Sequence Changes in a Minibinder Directed at a Rhizobium DUF982 Protein

The starting design was a helical minibinder of 74 residues, placed against a DUF982 domain-containing protein from Rhizobium. All structures and effects described here were computed, and none was measured by experiment.

Target sequence: MNWHRSDNFAPLILVFHGQQKYRQIRSLRQMAEVLIAAWPSFDGEEYLTAAKICLDAHLGTCSVNEARIALIRAAAEANIPVITVVPAICDEQSSIVEGGASLVKGVHSA

Starting binder sequence: MKKERSEKRKILIKVIKEVRDIYAESKSIDSREKAIEYVEKKAEKVRDKFGDEEAKEVFIAFLEILLDIVIDKA

Folding the sequences together gives this model.
Amino acid sequence: MNWHRSDNFAPLILVFHGQQKYRQIRSLRQMAEVLIAAWPSFDGEEYLTAAKICLDAHLGTCSVNEARIALIRAAAEANIPVITVVPAICDEQSSIVEGGASLVKGVHSA
Amino acid sequence: MKKERSEKRKILIKVIKEVRDIYAESKSIDSREKAIEYVEKKAEKVRDKFGDEEAKEVFIAFLEILLDIVIDKA
Repeated sequence: MNWHRSDNFAPLILVFHGQQKYRQIRSLRQMAEVLIAAWPSFDGEEYLTAAKICLDAHLGTCSVNEARIALIRAAAEANIPVITVVPAICDEQSSIVEGGASLVKGVHSA
Repeated sequence: MKKERSEKRKILIKVIKEVRDIYAESKSIDSREKAIEYVEKKAEKVRDKFGDEEAKEVFIAFLEILLDIVIDKA
């Protein structure tokens, strides 16, 4: 089993406490790394759900988008700010997010 | 029952805690090959602690992710 291109999703930027560390998460590997190495707790319900879904997506039993959504919920639970990059349906996303561009298309958060 | 949900949550917490401990210890190993060997050896001992087959499967899957992280960082 290997991590490869099928494990990518639309980027997230998590702003971890201390030093203002920004971590861009765009793959299941990066998601798993922050859940293992950087998360402030290990007993939150959304955190545990994200960890489980990350594994399930890696094993192919659920979608990587489900893992991305679960990570966003876990970050909210832990009070970790998330900057979401919303892929343009056509060609609007020419550059980086300029402060919380996730407000558009709230229906995609489900 | 809610007991089952609580038990699965406790199992997941234990699995994640063990994985995080193994990761933390593996960071002190400079050799990639030795870090992998450490993770694999430690994982066998920890796997035997889990009595639930689901817990073992979750642990093994996290271990595979951990090994990928160690390979990239060591």

The binder rested on its first and third helices. In the first, Arg5 and Arg9 met target Glu45 and Asp43, while Leu12, Ile13, Ile16, Val19, Arg20 and Tyr23 lay along a largely nonpolar surface containing target Ile36, Phe42, Tyr47 and Leu48. The third helix covered target Leu55 and ended near a salt bridge between binder Asp72 and target Arg29.

Round 1. Binder leucine 12 was changed to isoleucine, glutamate 64 to aspartate and isoleucine 65 to leucine. Leu12 had touched target Leu48, Glu64 had grazed the target's amino terminus, and Ile65 had contacted target Trp3, Ala32, Leu55 and His58. The variant was predicted to bind about equally well, and the starting design remained the current lead. Ile12 moved to target Lys52, Asp64 hydrogen-bonded to the Met1 backbone, and Leu65 met Ala32, Glu33 and Ile36, apparently an even exchange of contacts.

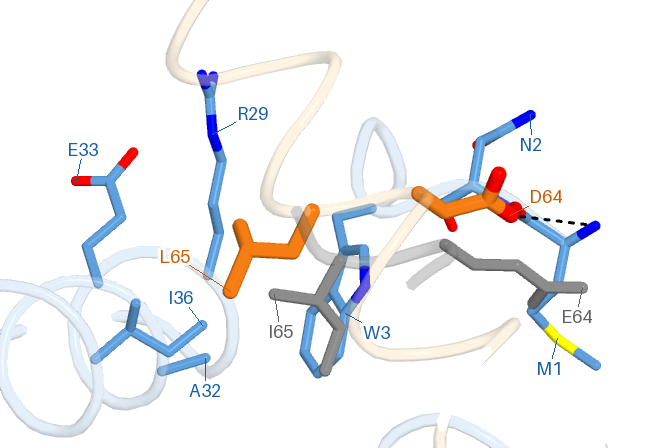
Isoleucine 65 to leucine and glutamate 64 to aspartate near target Met1, Trp3, Ala32 and Ile36, with old side chains gray, new ones orange and target residues blue. The close-ups each come from a single predicted structure, whose polar contacts are dashed; the discussion ignores those that don't recur across predictions.

Round 2. Arginine 9 became methionine, glutamate 54 isoleucine and phenylalanine 62 glutamate. Arg9 had bonded to the target's Asp43 backbone and touched Leu48, Phe62 had covered target Ala51 and Leu55, and Glu54 had no stable partner. Carrying these mutations, the binder was predicted to bind far worse. No reliable pose emerged. A charge facing nonpolar residues at position 62 was a plausible cause, though not an isolated one.

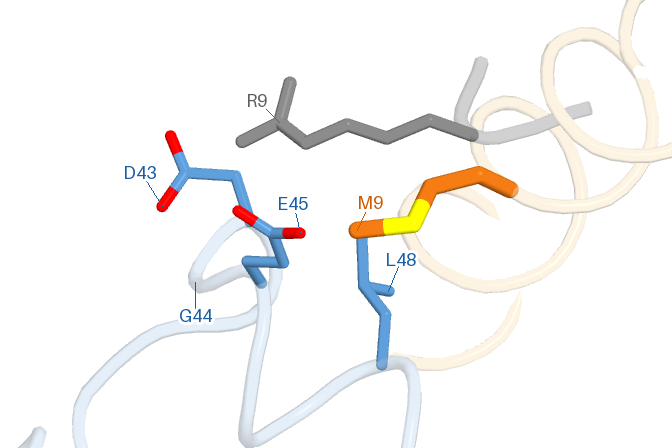
Arginine 9 to methionine, overlaid on the earlier pose near target Asp43, Glu45 and Leu48.

Round 3. Tyrosine 23, which lay against target Ile36 and Ala37, was mutated to phenylalanine. Recognition of the target was expected to continue essentially unaltered, and the mutation was not kept. Phe23 retained both contacts, suggesting that the ring mattered more than the hydroxyl.

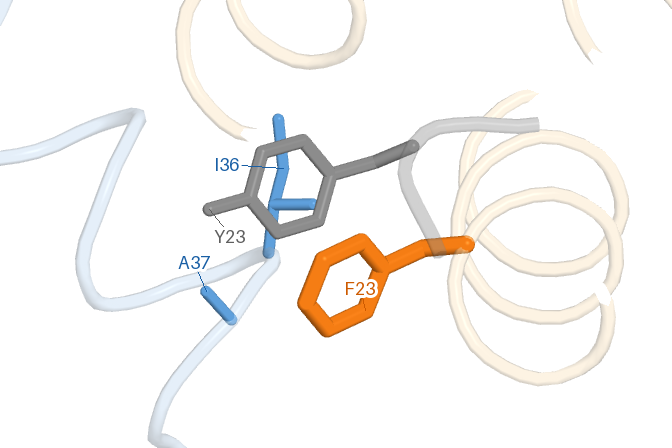
Tyrosine 23 to phenylalanine beside target Ile36 and Ala37.

Round 4. Isoleucine 16, in contact with target Tyr47, was mutated to methionine. Relative to the current lead, this made the modelled interaction stronger, and the variant replaced it. Met16 reached target Leu35, Ile36, Phe42 and Ala51, and binder Arg9 gained a salt bridge to target Glu45. The longer, unbranched side chain probably filled a hydrophobic pocket that isoleucine had only bordered.

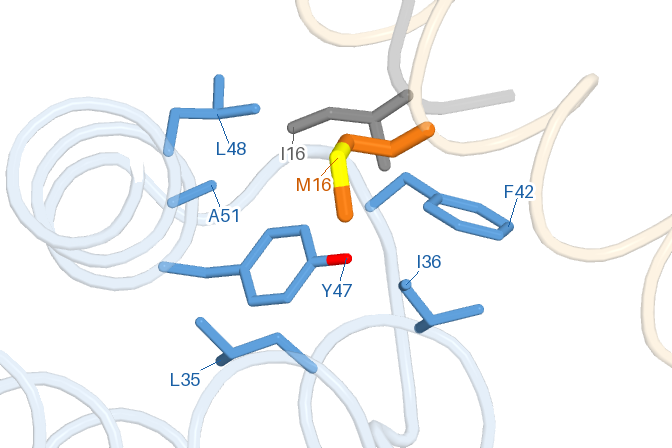
Isoleucine 16 to methionine among target Leu35, Ile36, Phe42, Tyr47 and Ala51.

Round 5. Isoleucine 13 became valine, methionine 16 tryptophan and phenylalanine 62 tryptophan. Ile13 had touched target Phe42, Asp43 and Leu48, Met16 had occupied its pocket, and Phe62 had met target Ile36, Ala51 and Leu55. For this variant, predicted affinity fell, and it was discarded. Val13 kept its partners and Trp62 added target Ala32 and Cys54, but Trp16 missed Phe42, and the Arg9 salt bridge disappeared. Two large rings may have crowded the interface.

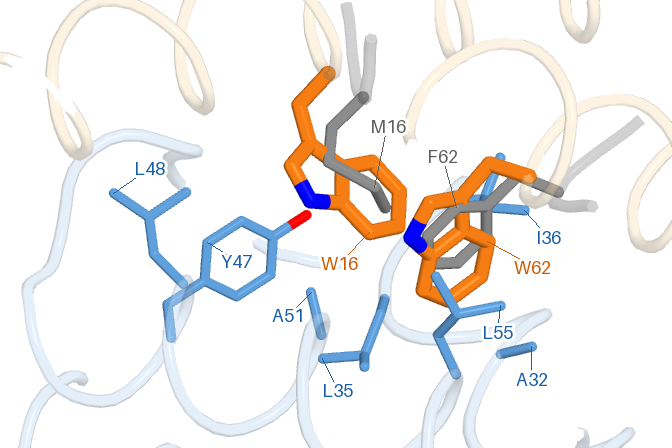
Methionine 16 and phenylalanine 62, each to tryptophan, near target Leu35, Ile36, Ala51 and Leu55.

Round 6. Methionine 1 became serine, valine 58 threonine and lysine 73 asparagine. Met1 had no stable partner, Val58 had touched target Leu55, and Lys73 had formed a salt bridge with target Glu33. With these mutations in place, the target was predicted to be engaged better, and all three were carried forward. Asn73 hydrogen-bonded to Glu33, Thr58 only brushed Leu55, and Ser1 stayed free. These contacts did not explain the gain.

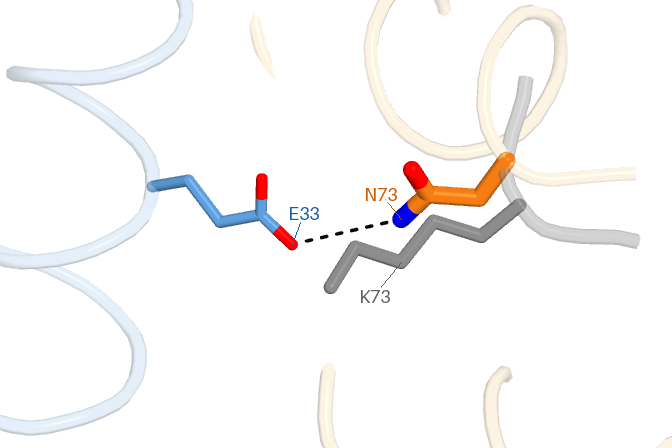
Lysine 73 to asparagine beside target Glu33.

Round 7. Isoleucine 69, resting on target Arg29 and Glu33, was mutated to leucine. The variant was expected to bind about as well as the current lead, which was retained. Leu69 kept both partners, as might be expected of an isomer, although binder Arg20 lost two hydrogen bonds to the target backbone.

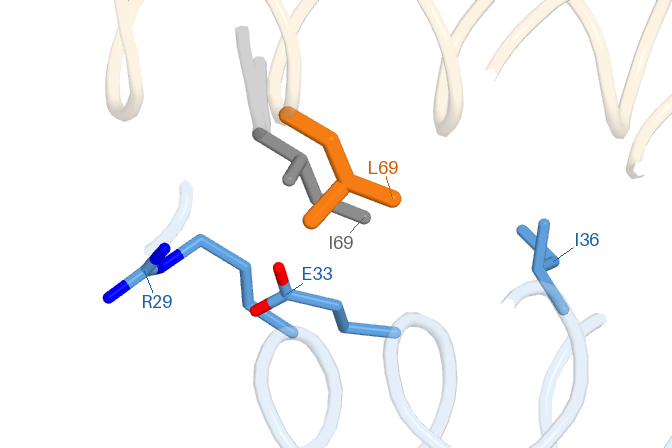
Isoleucine 69 to leucine near target Arg29 and Glu33.

Round 8. Leucine 12 became glycine, tyrosine 23 isoleucine and phenylalanine 62 methionine. Leu12 had touched target Leu48, Tyr23 had covered target Ile36 and Ala37 while bonding to Glu33, and Phe62 had met target Ala51 and Leu55. Carrying all three, the binder was expected to bind far worse, and it could not be placed with confidence. Glycine removes packing surface and tends to destabilize helices, but losing either aromatic ring could also have contributed.

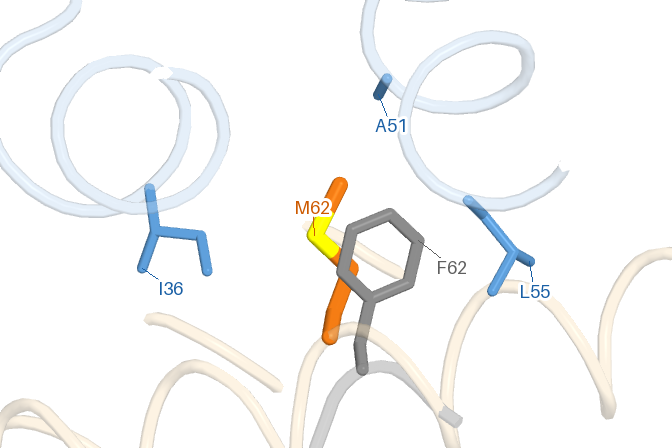
Phenylalanine 62 to methionine near target Ile36, Ala51 and Leu55.

Round 9. Arginine 9 became methionine, arginine 20 tyrosine and phenylalanine 62 leucine. Arg9 had engaged target Asp43, Glu45 and Leu48, Arg20 had bonded to the target backbone at Ile36 and Trp39, and Phe62 had covered target Ala51 and Leu55. Recognition was predicted to deteriorate sharply, so the set was rejected. Met9 touched only Leu48, Tyr20 only Phe42 and Leu62 only Leu55. Losing the polar bonds of both arginines probably accounted for part of the decline.

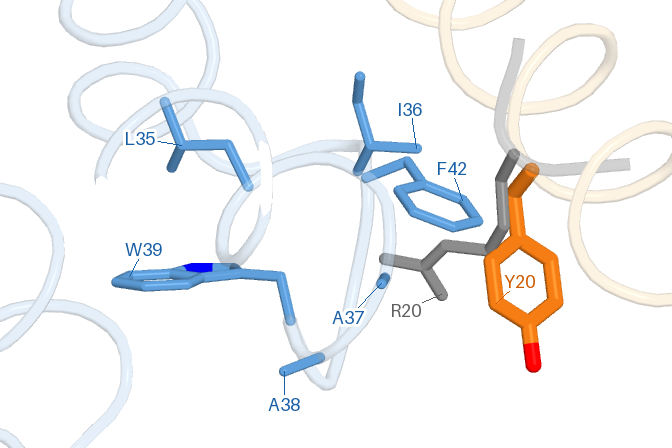
Arginine 20 to tyrosine near target Ile36, Trp39 and Phe42.

Round 10. Alanine 24 became glutamate, phenylalanine 62 methionine and glutamate 64 lysine. Only Phe62 had made stable contacts, with target Ala51 and Leu55. Together these mutations made the computed interaction stronger, and the variant became the current lead. Met62 spanned target Ile36 and Leu55, Glu24 grazed Ala37, and Lys64 stayed free, while the binder released target Trp3. A flexible methionine may have fitted better, although no mutation could be credited alone. Its presence here suggested that the other two mutations had caused the decline in round 8.

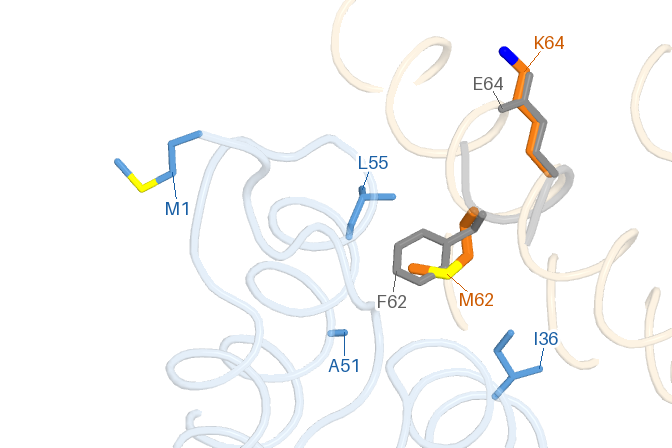
Phenylalanine 62 to methionine and glutamate 64 to lysine, with target Met1, Ile36, Ala51 and Leu55.

Round 11. Arginine 5 became methionine, arginine 20 threonine and isoleucine 65 valine. Arg5 by then lacked a stable partner, Arg20 had bonded to the target backbone and touched Ile36 and Phe42, and Ile65 had met target His58. Predicted affinity fell steeply, and the variant was dropped. Met5 stayed free, Val65 shifted to target Ala32 and Ile36, and Thr20 scarcely reached Ile36. Binder Met16 also lost target Leu35 and Ile36. Threonine was probably too short to replace arginine.

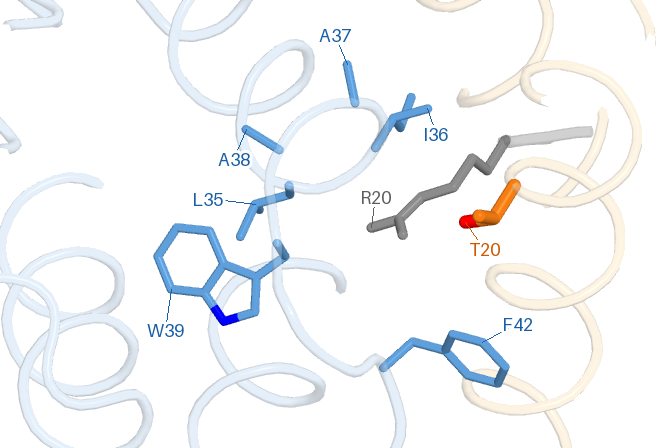
Arginine 20 to threonine near target Ile36, Trp39 and Phe42.

Round 12. Arginine 9, which bonded to the target's Asp43 backbone and touched Leu48, was mutated to leucine. With leucine in place, the target was expected to be engaged worse than by the current lead. Leu9 lay against target Glu45 and Leu48 but could offer no side-chain hydrogen bond, a likely disadvantage beside this acidic patch.

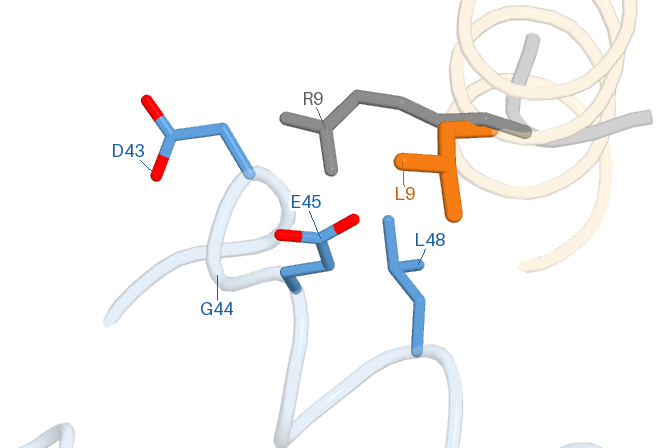
Arginine 9 to leucine near target Asp43, Glu45 and Leu48.

Round 13. Lysine 8 became tyrosine, isoleucine 13 lysine and lysine 42 glutamate. Of these binder residues, only Ile13 had held stable contacts, with target Phe42, Asp43 and Leu48. The variant was predicted to bind worse and was not adopted. Tyr8 reached target Lys52, Glu42 stayed free, and Lys13 formed a salt bridge with target Asp43, while binder Arg9 lost its bond there. The two positive side chains may have competed.

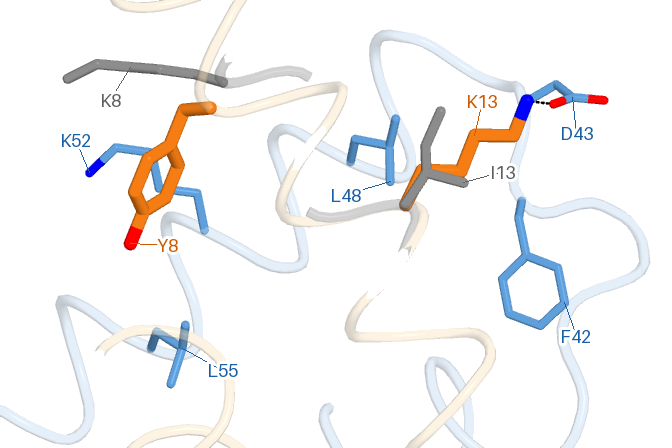
Isoleucine 13 to lysine and lysine 8 to tyrosine near target Phe42, Asp43, Leu48 and Lys52.

Round 14. Isoleucine 69 to leucine was tried again, with Ile69 now touching target Ala32 as well as Arg29 and Glu33. Carrying leucine, the binder was predicted to bind worse than the current lead. Leu69 missed Ala32, a contact that had not been there to lose in round 7, which may explain the different outcomes.

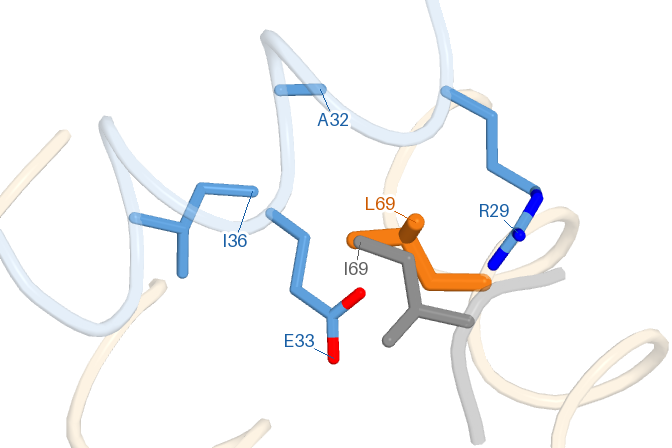
Isoleucine 69 to leucine near target Arg29, Ala32 and Glu33.

Round 15. Isoleucine 13, lying on target Phe42, Asp43 and Leu48, was changed to lysine alone. Recognition was expected to deteriorate, and isoleucine was retained. Lys13 again paired with Asp43 and touched Phe42 and Leu48. Binder Arg9 kept its bond this time, so the likelier cost was placing a charge against nonpolar residues.

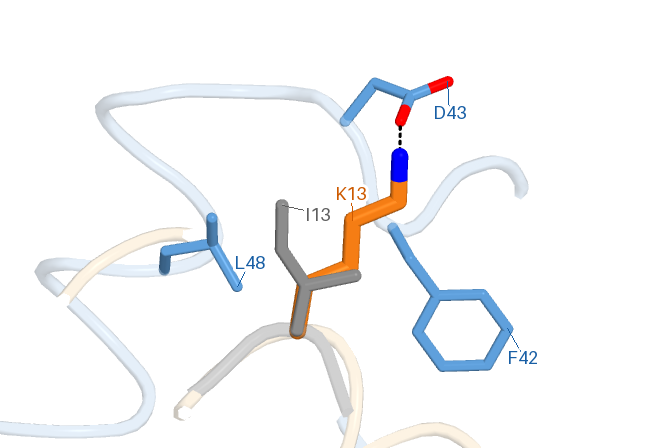
Isoleucine 13 to lysine near target Phe42, Asp43 and Leu48.

Round 16. Arginine 9 became leucine, serine 28 alanine and aspartate 68 serine. Arg9 had engaged target Asp43 and Leu48, Ser28 had no stable partner, and Asp68 had grazed target Arg29. The modelled interaction became much weaker, and the current lead stood. Leu9 behaved as in round 12, Ala28 stayed free, and Ser68 made a backbone hydrogen bond to Arg29. Binder Met62 lost target Leu55 and binder Tyr23 lost target Glu33, suggesting a disturbance beyond position 9.

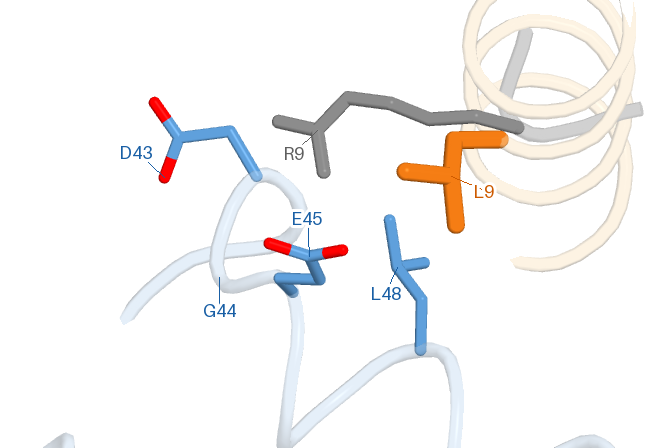
Arginine 9 to leucine beside target Asp43, Gly44, Glu45 and Leu48.

Round 17. Aspartate 68, in marginal contact with target Arg29, was changed to serine alone. Predicted affinity stayed about level, and the mutation was not kept. Ser68 touched target Trp3 instead, consistent with a tolerant position at the interface's edge.

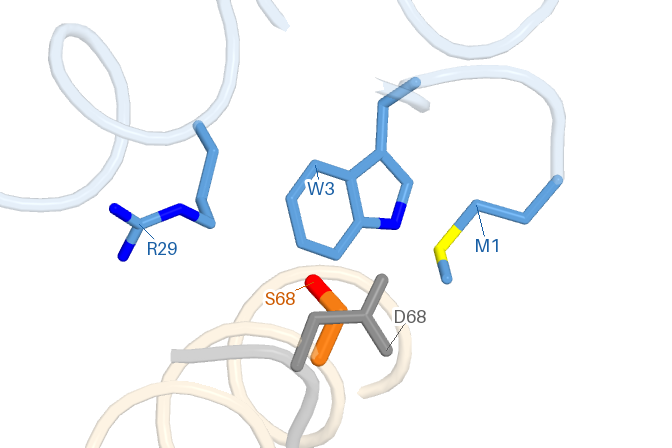
Aspartate 68 to serine near target Trp3 and Arg29.

Round 18. Methionine 16, enclosed by target Leu35, Ile36, Phe42, Tyr47 and Ala51, was mutated to tyrosine. With tyrosine in place, the target was predicted to be engaged far worse. Tyr16 gained Leu48 but lost Leu35 and Ile36, and binder residues 12, 65 and 69 each lost a partner. The rigid ring probably fitted the pocket poorly and displaced its neighbours.

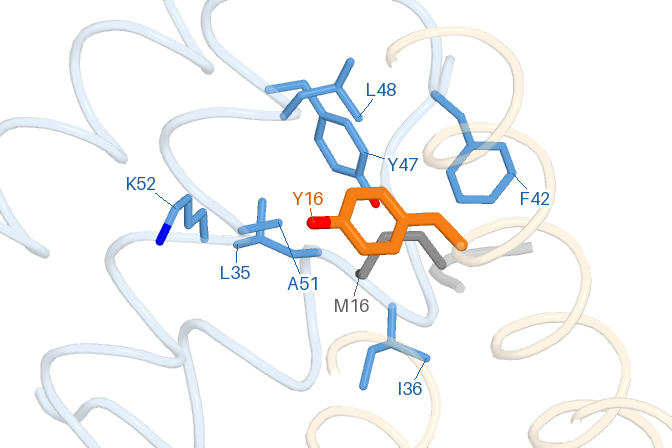
Methionine 16 to tyrosine among target Leu35, Ile36, Phe42, Tyr47, Leu48 and Ala51.

The best design was that of round 10, which combined the mutations of rounds 4, 6 and 10. It had a confidently modelled interface and was predicted to bind far better than the starting design.

Final binder sequence: SKKERSEKRKILIKVMKEVRDIYEESKSIDSREKAIEYVEKKAEKVRDKFGDEEAKETFIAMLKILLDIVIDNA

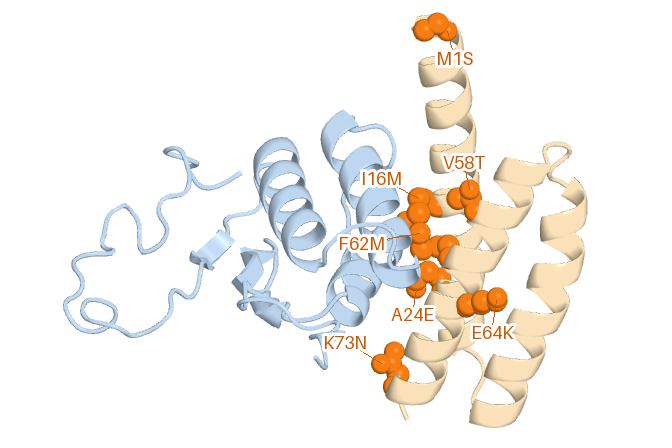
The final complex, with the target pale blue, the binder pale orange and side chains that differ from the start shown as orange spheres.

The predictions favored a flexible hydrophobic core bordered by polar contacts. The clearest preference was for methionine at binder position 16, in the pocket formed by target Leu35, Ile36, Phe42, Tyr47 and Ala51. Isoleucine suited positions 13 and 69, and methionine at 62, though never tested alone, belonged to the best design. Arginine was favored at position 9, facing target Asp43, and probably at 20, facing the target backbone at Ile36 and Trp39. Position 23 accepted either tyrosine or phenylalanine, while Asp72 and Asn73 met target Arg29 and Glu33 at the rim. The predictions argued against aromatic bulk at 16, lysine at 13 even with a salt bridge, and leucine at 9. Less certainly, since these came only in combinations, they disfavored glycine at 12, threonine or tyrosine at 20, and glutamate at 62.